Designing a minibinder against a bacterial hexapeptide transferase

The target is a bacterial hexapeptide transferase: MRFAWSFFSVLVFALPGRQLSFVRVFLLRLFGATIGKKVLICSGVHVWFPWKLKIGDFSAIGRSVEIYNYGFVEIGSNTVISQYSYLCTASHDYVSRTMNFYSKPIIIGQYVWIAAYAMIMPGVHVGDGSVIGARSVLTKSSDPWLVYSGLPAKKIKPRNLCN

The starting binder is: PPFTDDDFEYALSFFTKRQQREGRRAMREYKAELKKLGLSPMQENMKIALFAVKIVLAAMEENRRQ

In silico complex, binder last:
Amino acid sequence: MRFAWSFFSVLVFALPGRQLSFVRVFLLRLFGATIGKKVLICSGVHVWFPWKLKIGDFSAIGRSVEIYNYGFVEIGSNTVISQYSYLCTASHDYVSRTMNFYSKPIIIGQYVWIAAYAMIMPGVHVGDGSVIGARSVLTKSSDPWLVYSGLPAKKIKPRNLCN
Amino acid sequence: PPFTDDDFEYALSFFTKRQQREGRRAMREYKAELKKLGLSPMQENMKIALFAVKIVLAAMEENRRQ
């Protein structure tokens, strides 16, 4: 299963054009992902384990986003993950001499915007409506409807929507 | 199913209304022919998905020429 996924995904996810997003979604669903309606998956997106992925309706995954999902990744509806961002569910325990491998899920809420080149670390929950600034590294869960930025990301201000 | 009517409509939404209308007609006619073959639901869905790729690639090529 994993080798078949690696082979077909390299071919399909290299195809340019937002118009071919449905092919990427089709392949993900065939390999066990739960993908909602009107989800845009851009070219160059890398999903390690499709059966450990859930994406809600109306969400978009930008060009060359990396979903390193040894742990489960859930992405809510109406959420945008911009290009080159990295969802990292696994790492090594560097405080142990054996550097033990571990994984923890990432849960991203609804109405979230993860801007370009951002990194989400293992076990983080991104609260509904959070904005994670470009090139930020989110190491701890975010509160809903707030803007976070930096390395490590810190609370900056409330997200105030114009209706 | 891995490929739904919503997926097809979303893919078509990137094209002109004429291209959308033509794509829907082509798919409707293709589905009518597929039903004559007695395919399993998965086989039918895969053929529909592949036909959608043909429709989309044709529309993309038309856009490149213009």
């Amino acid at each position: 299963m994993r080798f078949a996924w690696s082979f077909f995904s390299v071919l399909v996810f290299a195809l340019p054009g937002r118009q071919l997003s449905f092919v990427r979604v089709f392949l993900l669903r065939l390999f066990g992902a739960t993908i909602g309606k009107k989800v845009l998956i851009c070219s160059g997106v890398h999903v390690w384990f499709p059966w450990k992925l859930k994406i809600g309706d109306f969400s978009a995954i930008g060009r060359s986003v990396e979903i390193y999902n040894y742990g489960f990744v859930e992405i809510g509806s109406n959420t945008v993950i911009s290009q080159y961002s990295y969802l990292c569910t696994a790492s090594h325990d560097y405080v142990s001499r054996t550097m033990n491998f571990y994984s923890k899920p990432i849960i991203i809420g609804q109405y979230v915007w993860i801007a370009a080149y951002a990194m989400i670390m293992p076990g983080v929950h991104v609260g509904d409506g959070s904005v994670i600034g470009a090139r930020s590294v989110l190491t701890k869960s975010s509160d809903p409807w707030l803007v976070y930025s930096g390395l490590p990301a810190k609370k900056i201000k409330p997200r105030n929507l114009c209706n | 199913p891995p490929f739904t009517d919503d997926d097809f409509e979303y893919a078509l939404s990137f094209f002109t209304k004429r291209q959308q209308r033509e794509g829907r007609r082509a798919m409707r006619e293709y589905k009518a022919e597929l039903k004559k073959l007695g395919l399993s639901p998965m086989q039918e869905n895969m053929k529909i998905a592949l036909f959608a790729v043909k429709i989309v690639l044709a529309a993309m090529e038309e856009n490149r020429r213009q």

Every structure and every effect on binding described here is computed rather than measured, and reflects how a predicted interface is judged.

Step 1. Problem: Binder F15 rests on target Q19, and binder M60 on target Q19 and L20. What do F15M and M60L do together? Solution: Predicted affinity falls sharply, so the starting design remains the incumbent, the best so far. The variant has no reliable modelled placement, and the blame cannot be divided between the replacements.

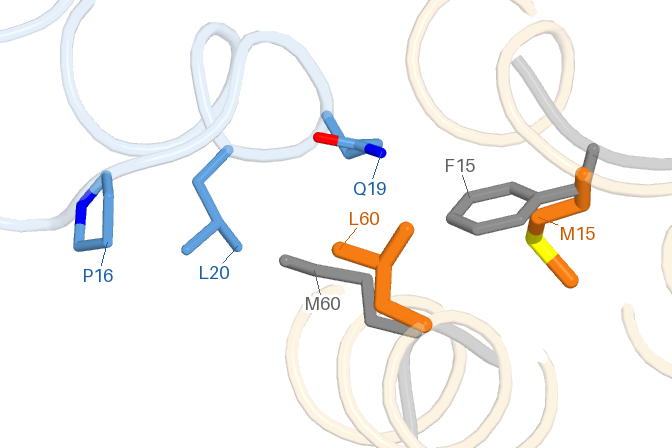
F15M and M60L, overlaid on the earlier pose near target P16, Q19 and L20, with old side chains gray, new ones orange and target residues blue. The close-ups each come from a single predicted structure, whose polar contacts are dashed; some don't hold up in repeat predictions, and the text doesn't count them.

Step 2. Problem: Binder D7 forms a salt bridge with target R29, while binder Y10 lies against target K38. How does the pair D7Y and Y10E fare? Solution: It is predicted to destabilize the complex greatly, and no dependable pose emerges. Losing the charge at 7, the ring at 10, or both could be responsible.

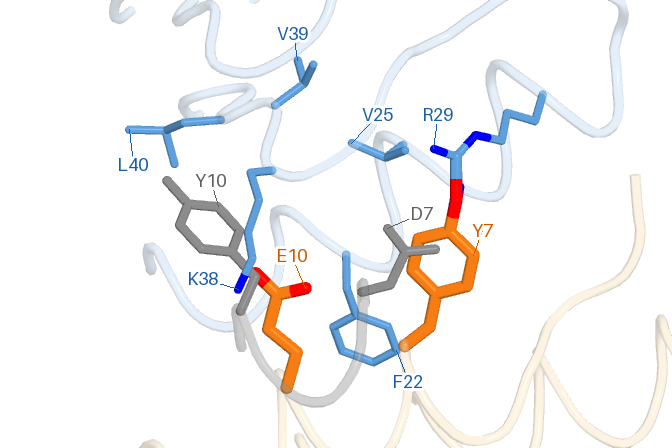
D7Y and Y10E, with target residues including R29, K38 and L40.

Step 3. Problem: In the binder's opening loop, F3 touches target F22 and F26. What happens when F3Y adds a hydroxyl? Solution: Predicted affinity falls, and F3 stays. The tyrosine keeps target F26 but loses F22, suggesting that a polar group sits awkwardly against this aromatic patch.

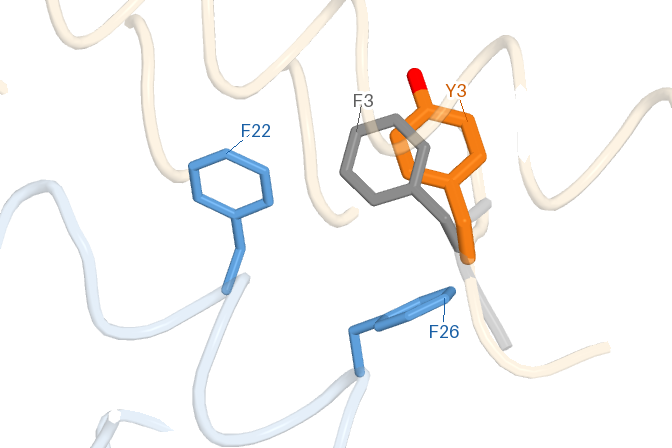
F3Y beside target F22 and F26.

Step 4. Problem: Y10, in the binder's first helix, contacts target K38. What comes of removing its hydroxyl with Y10F? Solution: The replacement is predicted to stabilize the complex and joins the incumbent. F10 keeps target K38 and also reaches L40. A plain ring probably suits the leucine and the hydrocarbon stem of the lysine better.

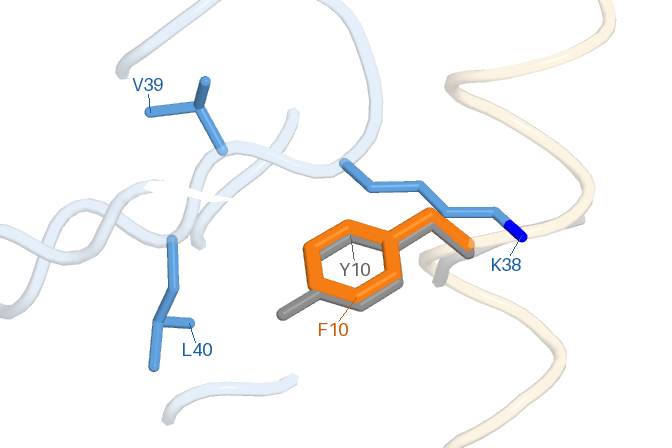
Y10F beside target K38, V39 and L40.

Step 5. Problem: In the binder's third helix, M46 touches target F26 and L30, while I48 has no lasting target contact. What follows from M46F with I48T? Solution: Predicted affinity rises, and both are carried forward. F46 contacts target F26 but not L30, and T48 makes no steady contact either. Packing between aromatic rings is a plausible reason, though neither replacement is tested alone.

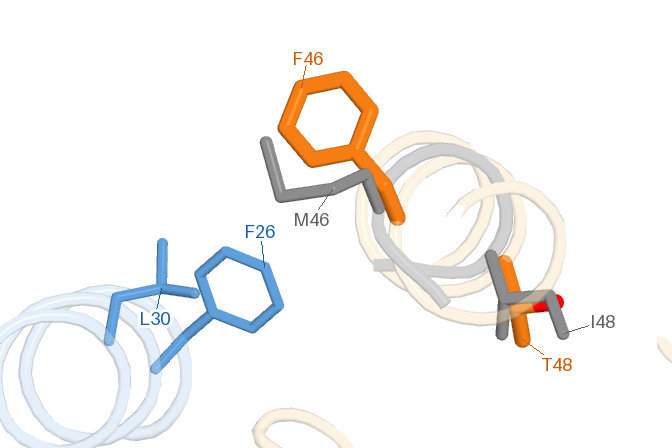
M46F and I48T, with target F26 and L30.

Step 6. Problem: Binder F3 sits against target F22 and F26. How does F3H change things? Solution: Predicted affinity drops steeply, and the incumbent stands. The variant cannot be placed with confidence. Histidine is smaller and more polar than phenylalanine, so, as with tyrosine, polarity may be unwelcome here.

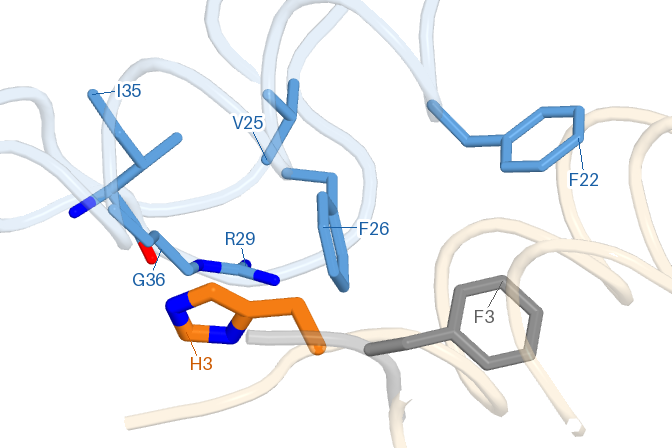
F3H, overlaid on the earlier pose near target residues including F22, F26 and R29.

Step 7. Problem: In the incumbent, M60 on the third helix leans on target Q19. What is the effect of M60I? Solution: It is predicted to destabilize the complex severely and is dropped. I60 only grazes Q19, and binder L57 loses target L20. The shorter, branched isoleucine seems unable to match methionine's flexible reach.

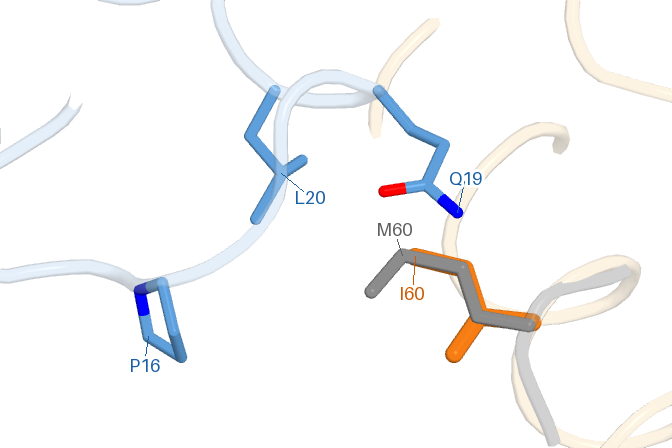
M60I beside target P16, Q19 and L20.

Step 8. Problem: Binder loop residue F15 contacts target Q19, whereas K47 in the third helix has no steady target partner. What do F15L and K47L bring? Solution: A large fall in predicted affinity leaves the incumbent in place. L15 hardly reaches Q19, and L47 gains no stable contact. Weaker packing at 15 may matter, but an effect of removing the lysine cannot be excluded.

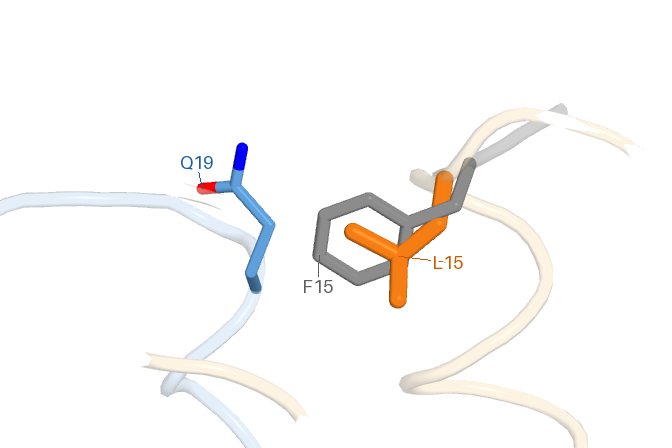
F15L beside target Q19.

Step 9. Problem: With binder F15 still against target Q19, what does F15M do alone? Solution: Predicted affinity falls, so F15 is retained. M15 has no consistent target contact, and binder L57 again parts from target L20. The broad, rigid ring may help seat this end of the interface.

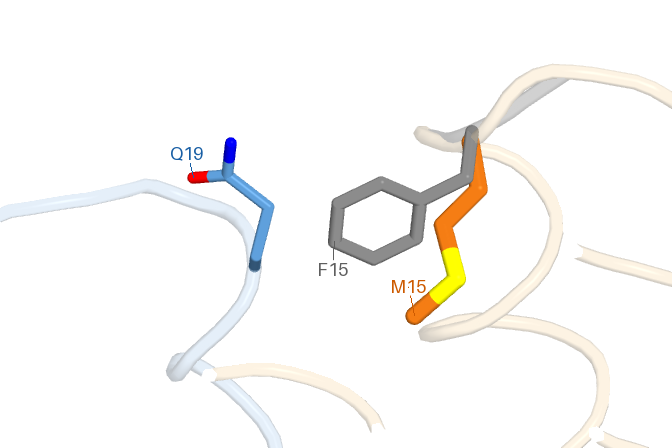
F15M beside target Q19.

Step 10. Problem: Binder F10 touches target K38 and L40, and binder M60 touches target Q19. What if F10Y and M60Y make both tyrosine? Solution: The pair is predicted to destabilize the complex strongly, and neither is kept. Y10 loses L40. Y60 contacts target L15, Q19 and L20 and hydrogen bonds to the backbone of target P16. Binder F14, L50 and V53 gain target L40, F26 and V23, respectively. However, binder P2 and F3 both lose target F26, and P2 loses its backbone hydrogen bond to target R29. The binder appears to shift, giving up an anchor that the new contacts do not repay.

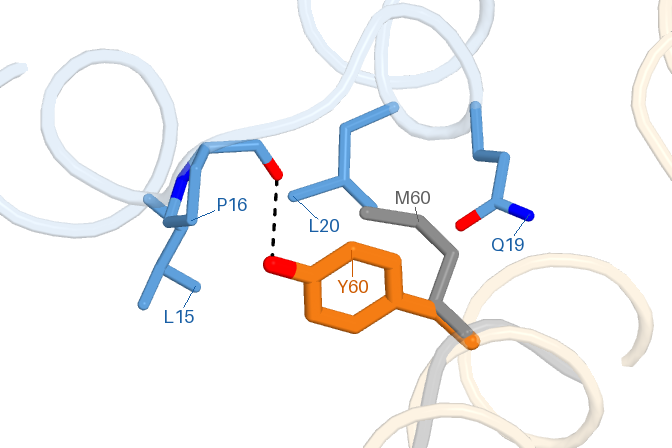
M60Y near target L15, P16, Q19 and L20, with the old binder overlaid on the new pose.

Step 11. Problem: F14, in the binder's first helix, lies across target R18 and Q19. Where does F14E lead? Solution: Predicted affinity plunges, and F14 stays. Glutamate could in principle pair with the arginine, but no trustworthy pose results. This spot probably depends on a ring covering those long side chains.

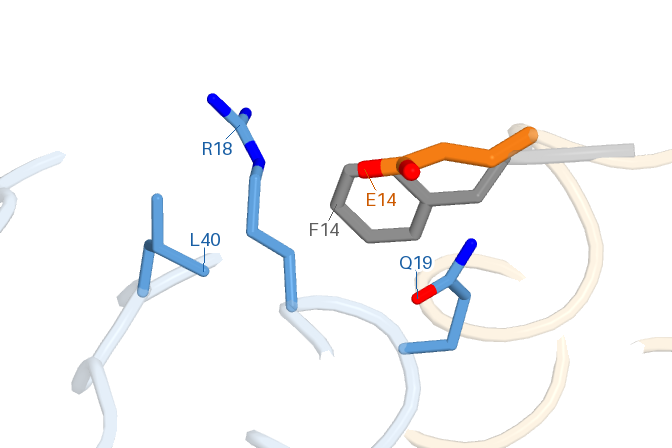
F14E beside target R18, Q19 and L40.

Step 12. Problem: V56, in the binder's third helix, meets target Q19 and F22. How does the larger side chain of V56F fare? Solution: The complex is predicted to be far less stable, so the incumbent is unchanged. Crowding is a reasonable guess, but the placement is too uncertain to show it.

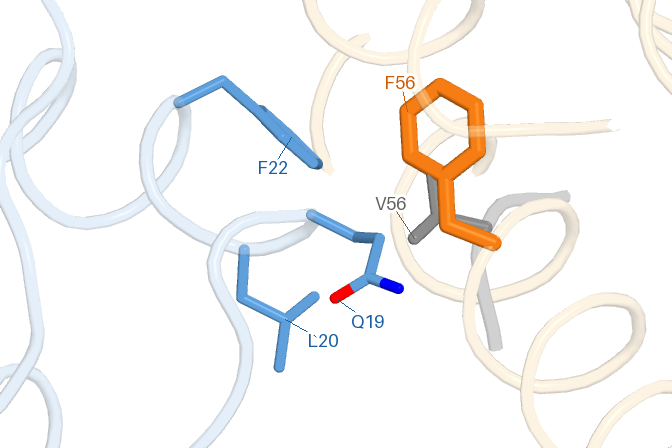
V56F beside target Q19, L20 and F22.

Step 13. Problem: Binder F10 contacts target K38 and L40, and binder F46 contacts target F26. What results from F10E with F46W? Solution: Predicted affinity falls a long way, and both are discarded. No reliable arrangement is found. As in step 2, glutamate removes a packing ring at 10, but it again has a companion, and tryptophan's bulk could also contribute.

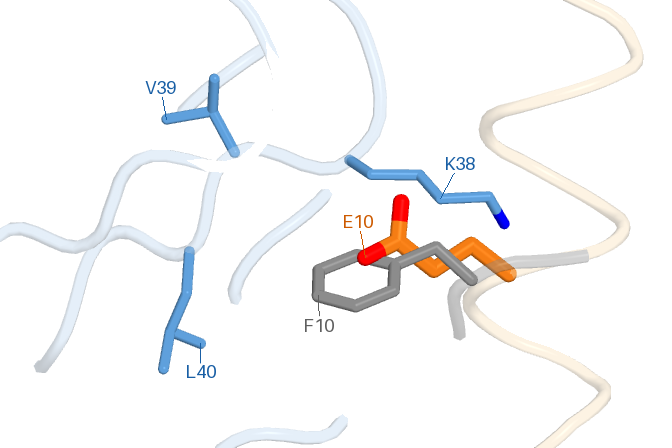
F10E beside target K38, V39 and L40.

Step 14. Problem: D7, in the binder's first helix, pairs with target R29. What happens when D7E keeps the charge and adds a methylene? Solution: This is predicted to destabilize the complex greatly, and D7 remains. The variant lacks a convincing pose, which suggests that the salt bridge depends on length as well as charge.

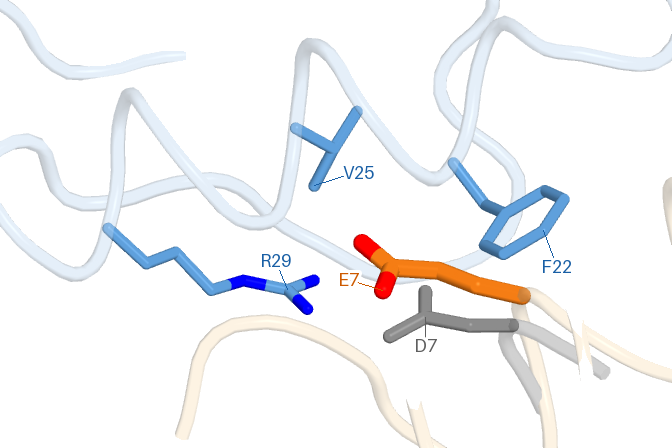
D7E, overlaid on the earlier pose near target F22, V25 and R29.

Step 15. Problem: A49, in the binder's third helix, touches target F26. What does the added bulk of A49V do? Solution: Predicted affinity rises, making this the new incumbent. V49 contacts both target F22 and F26, probably filling spare room beside the rings with nonpolar surface.

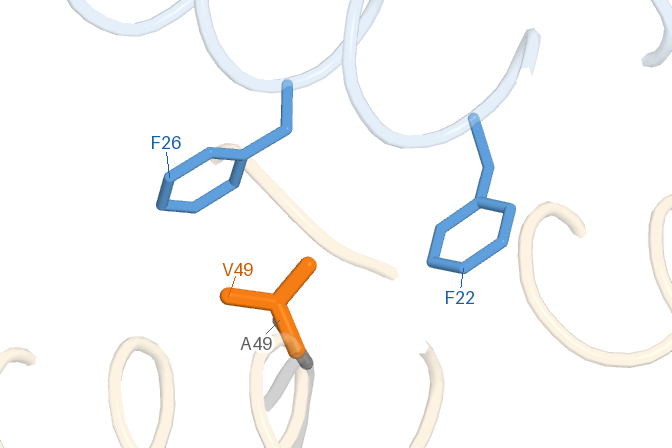
A49V beside target F22 and F26.

Step 16. Problem: Binder V49 now rests on target F22 and F26. How does V49R compare? Solution: Predicted affinity falls heavily, and valine is kept. The variant has no credible placement, perhaps because a long, charged side chain is hard to bury in this nonpolar space.

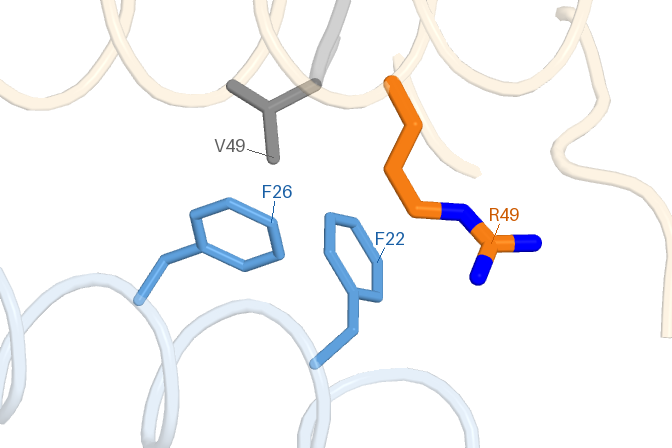
V49R beside target F22 and F26.

The best design overall carries Y10F, M46F, I48T and A49V. Its modelled interface is confident, and its predicted affinity is far above that of the start.

Its sequence is: PPFTDDDFEFALSFFTKRQQREGRRAMREYKAELKKLGLSPMQENFKTVLFAVKIVLAAMEENRRQ

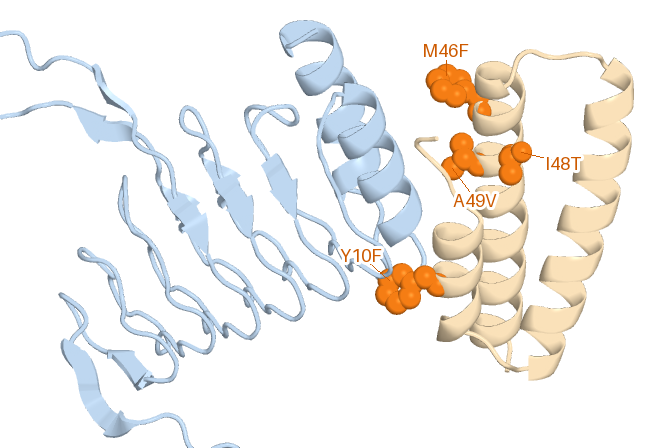
The final complex, with the target pale blue, the binder pale orange and side chains that differ from the start as orange spheres.

What does this target want from a binder? The predictions favor close, nonpolar cover for target F22 and F26, supplied by binder P2, F3, A11, F46, V49, A52, V53 and V56. Position 3 prefers phenylalanine to more polar rings. Size matters too: valine beats alanine at 49 and phenylalanine at 56. F46 is supported only in combination with T48.

Around that patch, the predictions favor phenylalanine at binder 10 against target K38 and L40, at 14 against target R18 and Q19, and at 15 against target Q19. They also favor aspartate at binder 7 for target R29, and methionine at binder 60, with binder L57 resting on target L20.

The replacements to avoid, by these predictions, are glutamate at binder 7 or 14, arginine at 49, a side chain without a ring at 15, and isoleucine at 60. Glutamate at 10 and leucine or tyrosine at 60 also look unpromising, although they appear only in pairs. Extra contacts elsewhere seem a poor trade for loosening the binder's opening loop from target F26 and R29.